Mutating a nanobody against a Clp ATPase C-terminal domain-containing protein

The target was a Clp ATPase C-terminal domain-containing protein from Agromyces: MRPEFLNRIDEIVLFQKLGASELSQIVRLMLGATATRLAAREVTFEVTDAAVVLLAELGYEPEYGARPLRRVIQREIDDRISDLFVSGALGDGEGVKVDAADGAFVVVPVPRATVELAAAA

The starting binder was this nanobody, numbered sequentially along its chain: QVQLVESGGGLVQAGGSLRLSCAASGSISPDSGNGWYRQAPGKQRELVAAINRAGFTDYADSVKGRFTISRDNAKNTVYLQMNSLKPGDTAVYYCNLIQLPDDYFERYWGQGTQVTVSS

Here is the predicted structure of the unmutated complex.
Amino acid sequence: MRPEFLNRIDEIVLFQKLGASELSQIVRLMLGATATRLAAREVTFEVTDAAVVLLAELGYEPEYGARPLRRVIQREIDDRISDLFVSGALGDGEGVKVDAADGAFVVVPVPRATVELAAAA
Amino acid sequence: QVQLVESGGGLVQAGGSLRLSCAASGSISPDSGNGWYRQAPGKQRELVAAINRAGFTDYADSVKGRFTISRDNAKNTVYLQMNSLKPGDTAVYYCNLIQLPDDYFERYWGQGTQVTVSS
Repeated sequence: MRPEFLNRIDEIVLFQKLGASELSQIVRLMLGATATRLAAREVTFEVTDAAVVLLAELGYEPEYGARPLRRVIQREIDDRISDLFVSGALGDGEGVKVDAADGAFVVVPVPRATVELAAAA
Repeated sequence: QVQLVESGGGLVQAGGSLRLSCAASGSISPDSGNGWYRQAPGKQRELVAAINRAGFTDYADSVKGRFTISRDNAKNTVYLQMNSLKPGDTAVYYCNLIQLPDDYFERYWGQGTQVTVSS
């Protein structure tokens, strides 16, 4: 067995023992691609702590590494944001907020007026 | 294989400032992220600030407005600028790096640097 392969197996085992803060860091790292895509359209991206916790709960499956979490982000966050753009509920220069309530994600647009007031403060 | 070296800790009066540095060497992925954690005696280690290579940042509520995380990707170095320090910020500060080269997380920690804020 090659050393590189053993290192990857060891990281899977370490992933299983992550603390709440480290799991939050990982979730936010994996949201980075979404954040970059939204920033390119000048859309602000807010994710609440409750949403981060729910992403971790649904996507943390130690035996499968990062794949389940990536899948949950695609389904519950990225696809919903795309739907908001397609419907016209979200446009460039506005914002999106991802929250969680009652075991479900809440993905809502933030109007330009609200985004511009926050930036001016 | 990644190694992290923290520096910049020390003793400072309340209201003062410190800048921590964490230099990373080795095989660092473009999709890596860094965090600064702290641990006071008898308490659990807590995330203070995190940043990825694209510049997306996150902060603990207790440090927002006072601490700033930044990253120099050319030097593979992450910084924590700590302003308006309070005695409650006294802790060992740890840098970490998390990267995801092939759907598997690689996780690395520095040795820690002591920050002591006196009143």

All structures and binding effects described here came from prediction, and none was measured.

The first mutant, carrying A50→S, D102→V, D103→F and F105→D, was predicted to engage the target less strongly than the starting binder, which remained the template for further mutation. In the binder's CDR3 loop, D102 and D103 had formed salt bridges with target R8 and R70, D103 had made a backbone hydrogen bond to target A66, and F105 had rested against target F15, I26, M30 and A66. All of these were lost as the binder shifted, although F103 still touched target R67. S50, like the alanine, only grazed target Q25. No single mutation could be blamed.

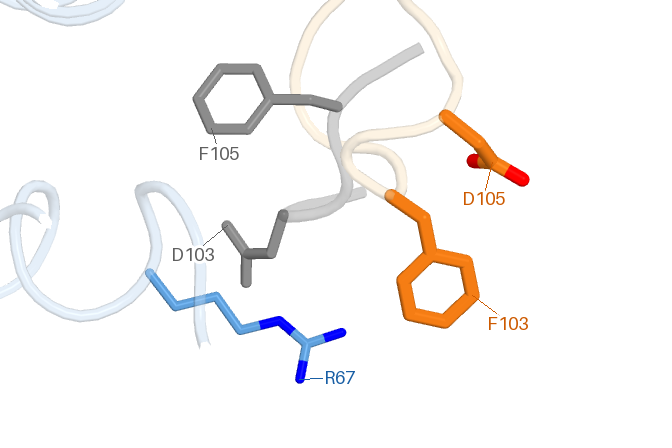
F105→D and D103→F near target R67, with the old binder laid onto the new pose, old side chains in gray, new ones in orange and target residues in blue. Each close-up shows one of several predicted models, with close polar atoms joined by dashes; the description keeps to bonds found in a majority of the models.

With G35→S and F105→E, predicted binding stayed about level, and the template was kept. Glutamate gave up the ring's hydrophobic contacts, while S35 in CDR1 hydrogen-bonded to target Q25. The binder shifted, gaining CDR2 contacts with target R28, L31 and G32 but losing the bonds from its N96 and R107 to target Q25 and E22. The gains may have offset the losses.

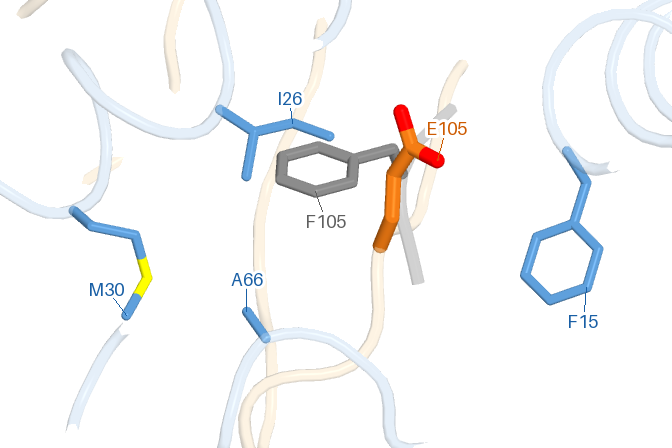
F105→E with target F15, I26, M30 and A66.

Under D58→Y, the modelled interaction was more favourable, and this mutant became the template. The CDR2 aspartate had formed a salt bridge with target R28, whereas tyrosine simply lay against that residue. An aromatic ring offers arginine a broad surface, which may have been worth more than a charge pair competing with water.

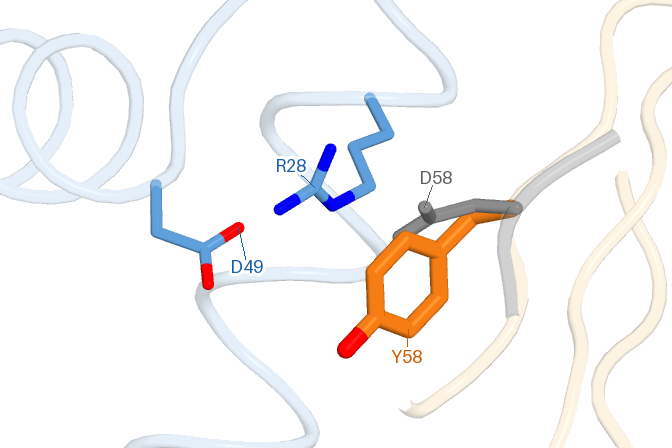
D58→Y with target R28 and D49.

For G33→N, predicted affinity went down, and the mutation was set aside. The CDR1 glycine had only brushed target Q25 and L29. Asparagine hydrogen-bonded to the backbone of the former and leaned on the latter, and binder F105 reached target L18. These added contacts did not explain the decline.

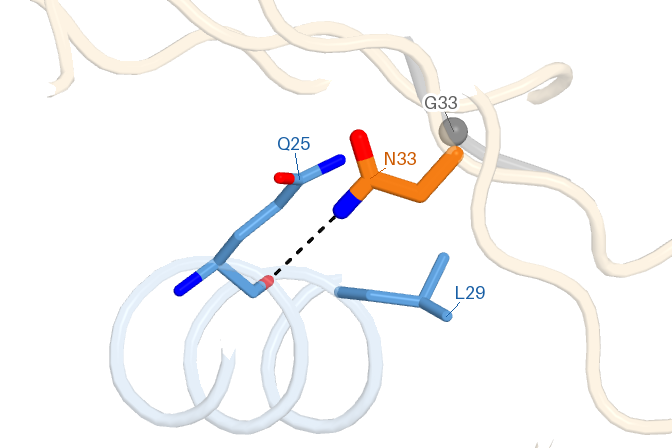
G33→N with target Q25 and L29.

The binder with D31→R, G35→H, Y58→R and F105→L was expected to bind far less avidly than the template. It could not be placed reliably on the target, so its contacts were unknown. Two aromatic rings had been removed and a positive charge put where tyrosine had met target R28, any of which might have hurt.

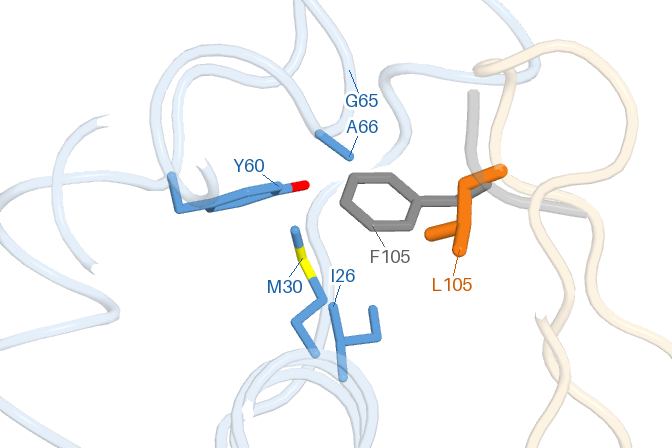
F105→L laid onto the earlier design's pose, with target I26, M30, Y60, G65 and A66.

The R107→F mutant engaged the target more strongly in the prediction and became the template. The CDR3 arginine had touched target L18 and paired with target E22. Phenylalanine surrendered the salt bridge but lay against target L18 and I26, suggesting that this patch preferred a hydrophobic partner. Elsewhere, binder L47, Y104 and F105 gained contacts with target S21, Y64 and Y60, respectively, while binder D103 left target R67.

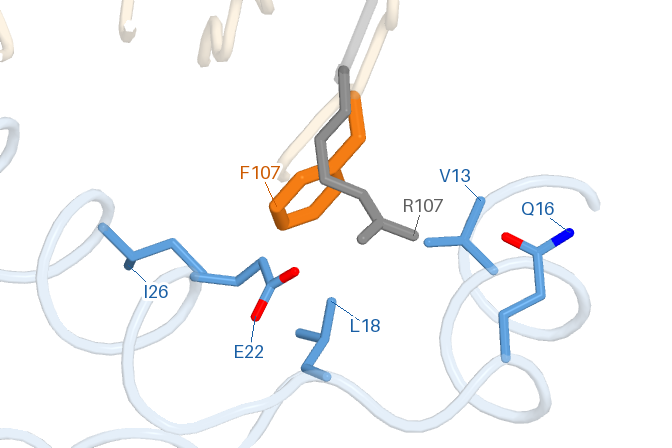
R107→F with target V13, Q16, L18, E22 and I26.

With Y58→S, computed binding went down, so tyrosine stayed. Serine still touched target R28, but its small side chain presumably covered less of the arginine than the ring had.

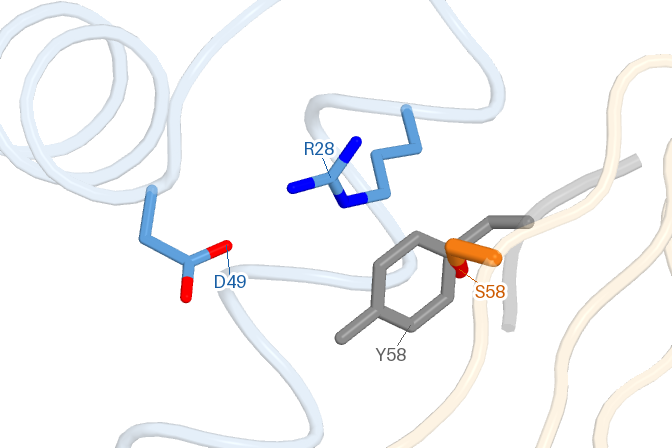
Y58→S with target R28 and D49.

Under A54→D together with Y58→S, the predicted interaction was less favourable than the template's. Binder A54 had scarcely reached target T36, and aspartate formed a hydrogen bond to it, while S58 stayed against target R28. The new bond apparently did not make up for the missing ring, and neither mutation was kept.

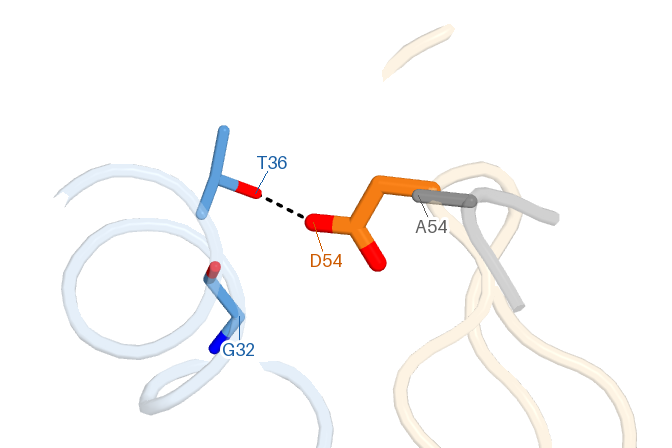
A54→D with target G32 and T36.

For D31→I, S32→N, G33→N and D103→E, predicted affinity went up, and all four entered the template. I31 settled against target L29, a hydrophobic match that aspartate could not offer, while N32 remained peripheral. N33 also met target L29 and hydrogen-bonded to target Q25. E103 preserved the backbone bond to target A66 and the salt bridge to target R70. Binder L100 and F107 gained contacts, while binder L47 and Y104 lost some. Because G33→N alone had been unfavourable on an earlier template, either its effect depended on its surroundings or the other mutations outweighed it.

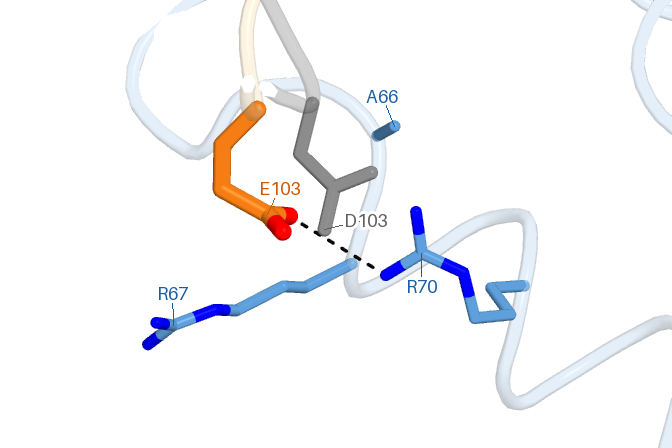
D103→E with target A66, R67 and R70.

The binder with N32→L, N34→D, G35→L and F56→L was expected to bind far less avidly than the template, and no dependable placement emerged. The three CDR1 residues had only skimmed the target, whereas F56 in CDR2 had rested on target A35 and F45. Crowding at binder position 35 or loss of the ring were possible causes, but the mutant could not separate them.

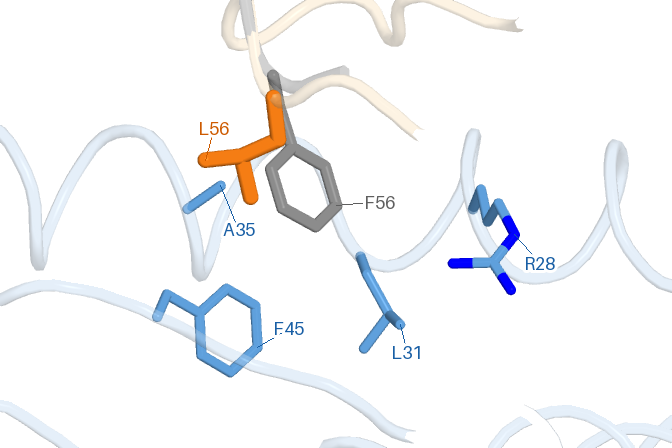
F56→L laid onto the earlier design's pose, with target R28, L31, A35 and F45.

The mutant combining F56→Y, Y58→I, L100→M and Y104→K was modelled as engaging the target far less strongly than the template. Y56 lay against target L29, G32 and A35, and I58 still met target R28. In CDR3, however, methionine lost leucine's close fit against target M30 and A66, and lysine kept neither of tyrosine's contacts with target R8 and G65. Binder I31, Y37 and L47 also lost contacts, suggesting a widely loosened interface.

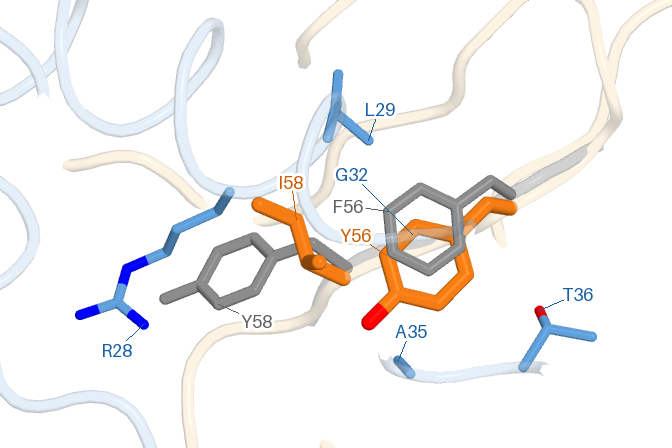
F56→Y and Y58→I, with the old binder laid onto the new pose, beside target R28, L29, G32, A35 and T36.

With Y58→F, predicted binding stayed about where it was, and the template kept tyrosine. Phenylalanine rested on target R28 as tyrosine had, although binder F107 lost touch with target L14. Taken with the serine result, this suggested that the ring mattered more than the hydroxyl.

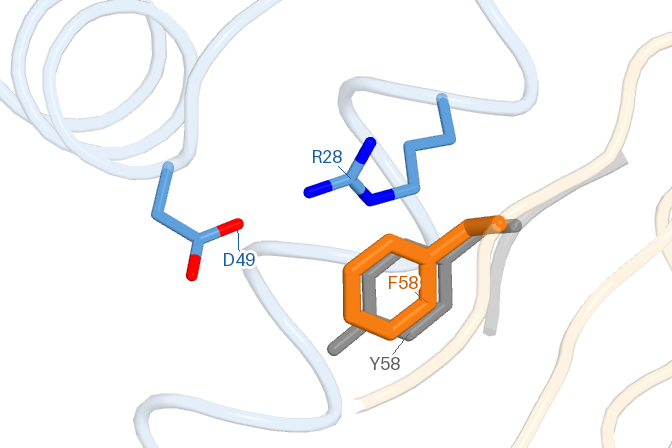
Y58→F with target R28 and D49.

Under N32→Y, N52→D, N96→G and Y104→Q, the computed interaction was strongly disfavoured relative to the template. Binder positions 32 and 52 remained marginal. Glycine removed the hydrogen bond from N96 to target Q25, and binder N33 lost its bonds to the same residue. Q104 only skimmed the target loop from P62 to G65, where tyrosine had rested on target G65 and R8. These losses probably outweighed new contacts made by binder F56 and F105.

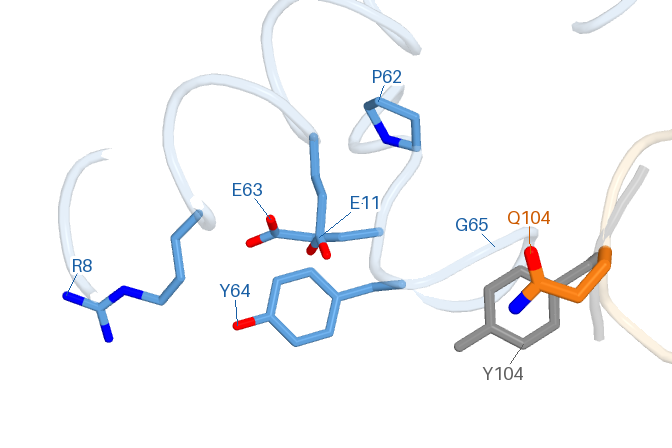
Y104→Q with target R8, E11, P62, E63, Y64 and G65.

For F105→L alone, predicted affinity fell, and the template was unchanged. Phenylalanine had spanned target F15, I26, M30 and A66, but leucine retained only target I26. Being hydrophobic seemed insufficient here without the reach of the ring.

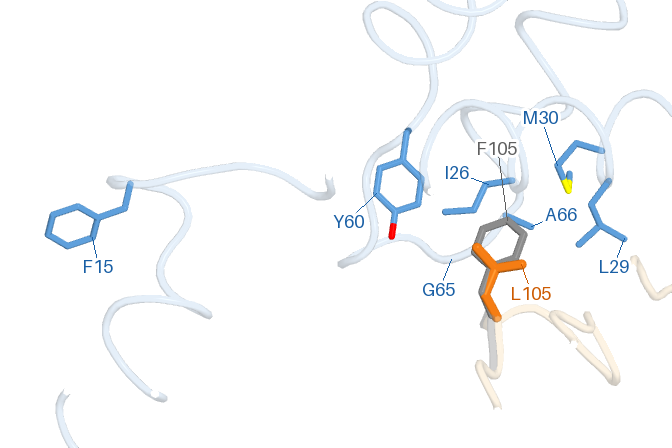
F105→L with target F15, I26, L29, M30, Y60, G65 and A66.

The binder with A50→M and F105→K was expected to bind much less avidly than the template. Methionine reached target Q25 and R28, but lysine kept only target I26 among the ring's partners. The binder shifted, and its N33, I98 and L100 each lost a contact. A charge near the hydrophobic patch, extra bulk at binder position 50, or both could have been responsible.

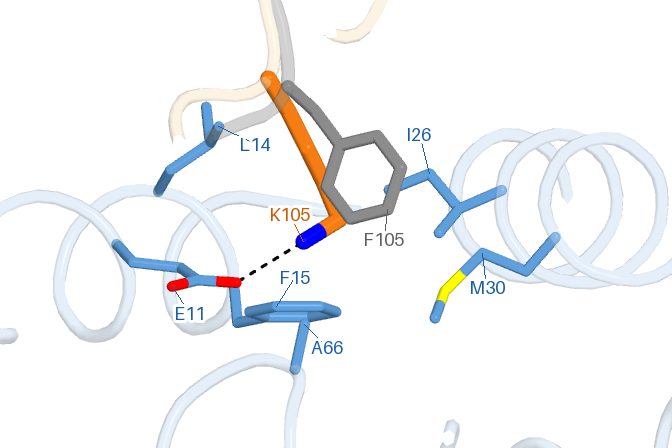
F105→K, with the old binder laid onto the new pose, beside target E11, L14, F15, I26, M30 and A66.

The mutant with Y58→H and I98→L was predicted to engage the target more strongly and became the template. Histidine kept a ring against target R28 and added a hydrogen bond to it. Leucine in CDR3 met target Q25, I26 and L29, just as isoleucine had, while binder F105 gained target L29 and binder F107 exchanged target L14 for E22. The new bond or leucine's different branching might have helped, but neither mutation was tried alone.

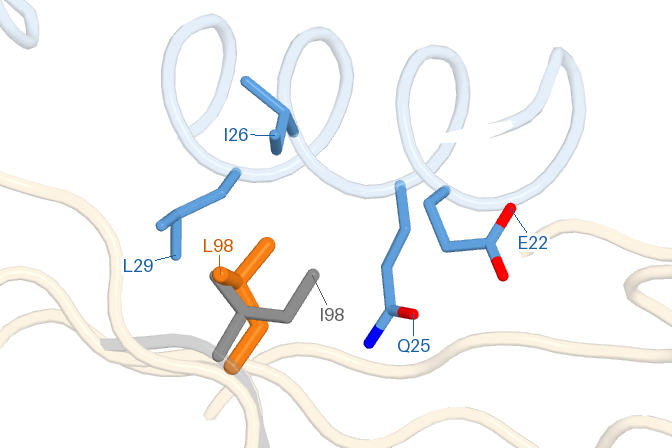
I98→L with target E22, Q25, I26 and L29.

With L98→F, computed binding dropped sharply, so leucine stayed. Phenylalanine touched the same target residues, but binder Y104 lost its hydrogen bond to the backbone of target E63, and binder F105 lost target L29 and M30 while gaining target G65. The larger side chain may have crowded its CDR3 neighbours out of position.

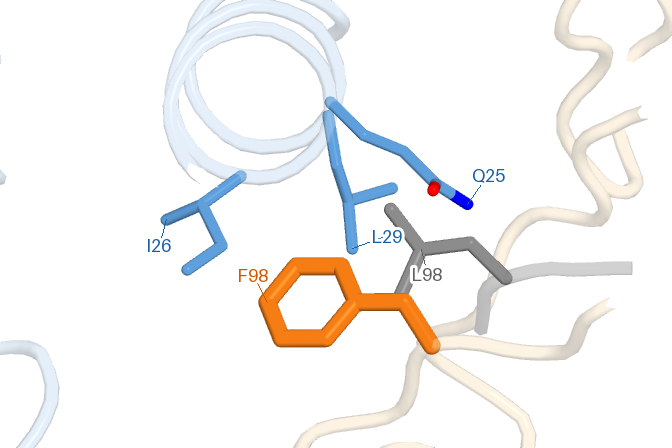
L98→F with target Q25, I26 and L29.

The best design overall carried D31→I, S32→N, G33→N, D58→H, I98→L, D103→E and R107→F. Its interface was confidently modelled, and it was predicted to bind far better than the starting nanobody: QVQLVESGGGLVQAGGSLRLSCAASGSISPINNNGWYRQAPGKQRELVAAINRAGFTHYADSVKGRFTISRDNAKNTVYLQMNSLKPGDTAVYYCNLLQLPDEYFEFYWGQGTQVTVSS

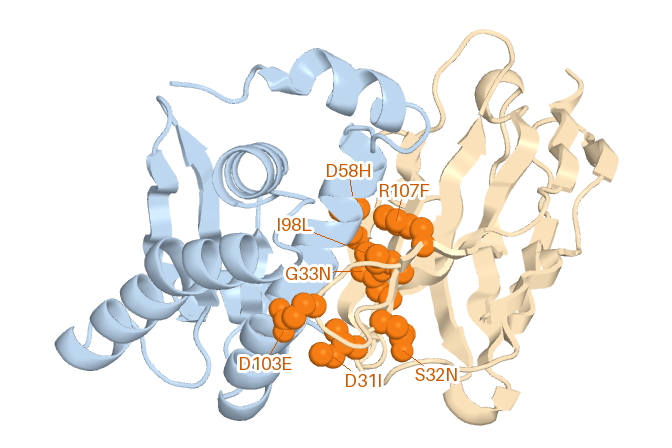
The whole final complex, with the target in pale blue, the binder in pale orange and side chains that differ from the start as orange spheres.

Above all, the predictions favoured hydrophobic cover for the target helix bearing I26, L29 and M30, and for nearby target L18 and A66. Binder I31, L98, L100, F105 and F107 supplied it. Size mattered as well as character: phenylalanine beat leucine at binder position 105, leucine far outdid phenylalanine at 98, and phenylalanine beat a salt-bridging arginine at 107.

Around that patch, the favoured design offered hydrogen bonds to target Q25 from binder N33, Y37 and N96, and an acidic side chain at binder position 103 for target R70. It also placed rings at binder position 56 against target A35, at 104 against the target loop around G65, and at 58 against target R28, where tyrosine, phenylalanine and histidine all served.

The predictions argued against serine at binder position 58, extra bulk at 98 and removing the ring at 105, whose loss was tolerated only alongside G35→S in a shifted pose. Combinations that disturbed binder F56, N96, L100 or Y104 also fared badly, though the individual costs were unresolved. An added hydrogen bond did not by itself ensure better predicted binding.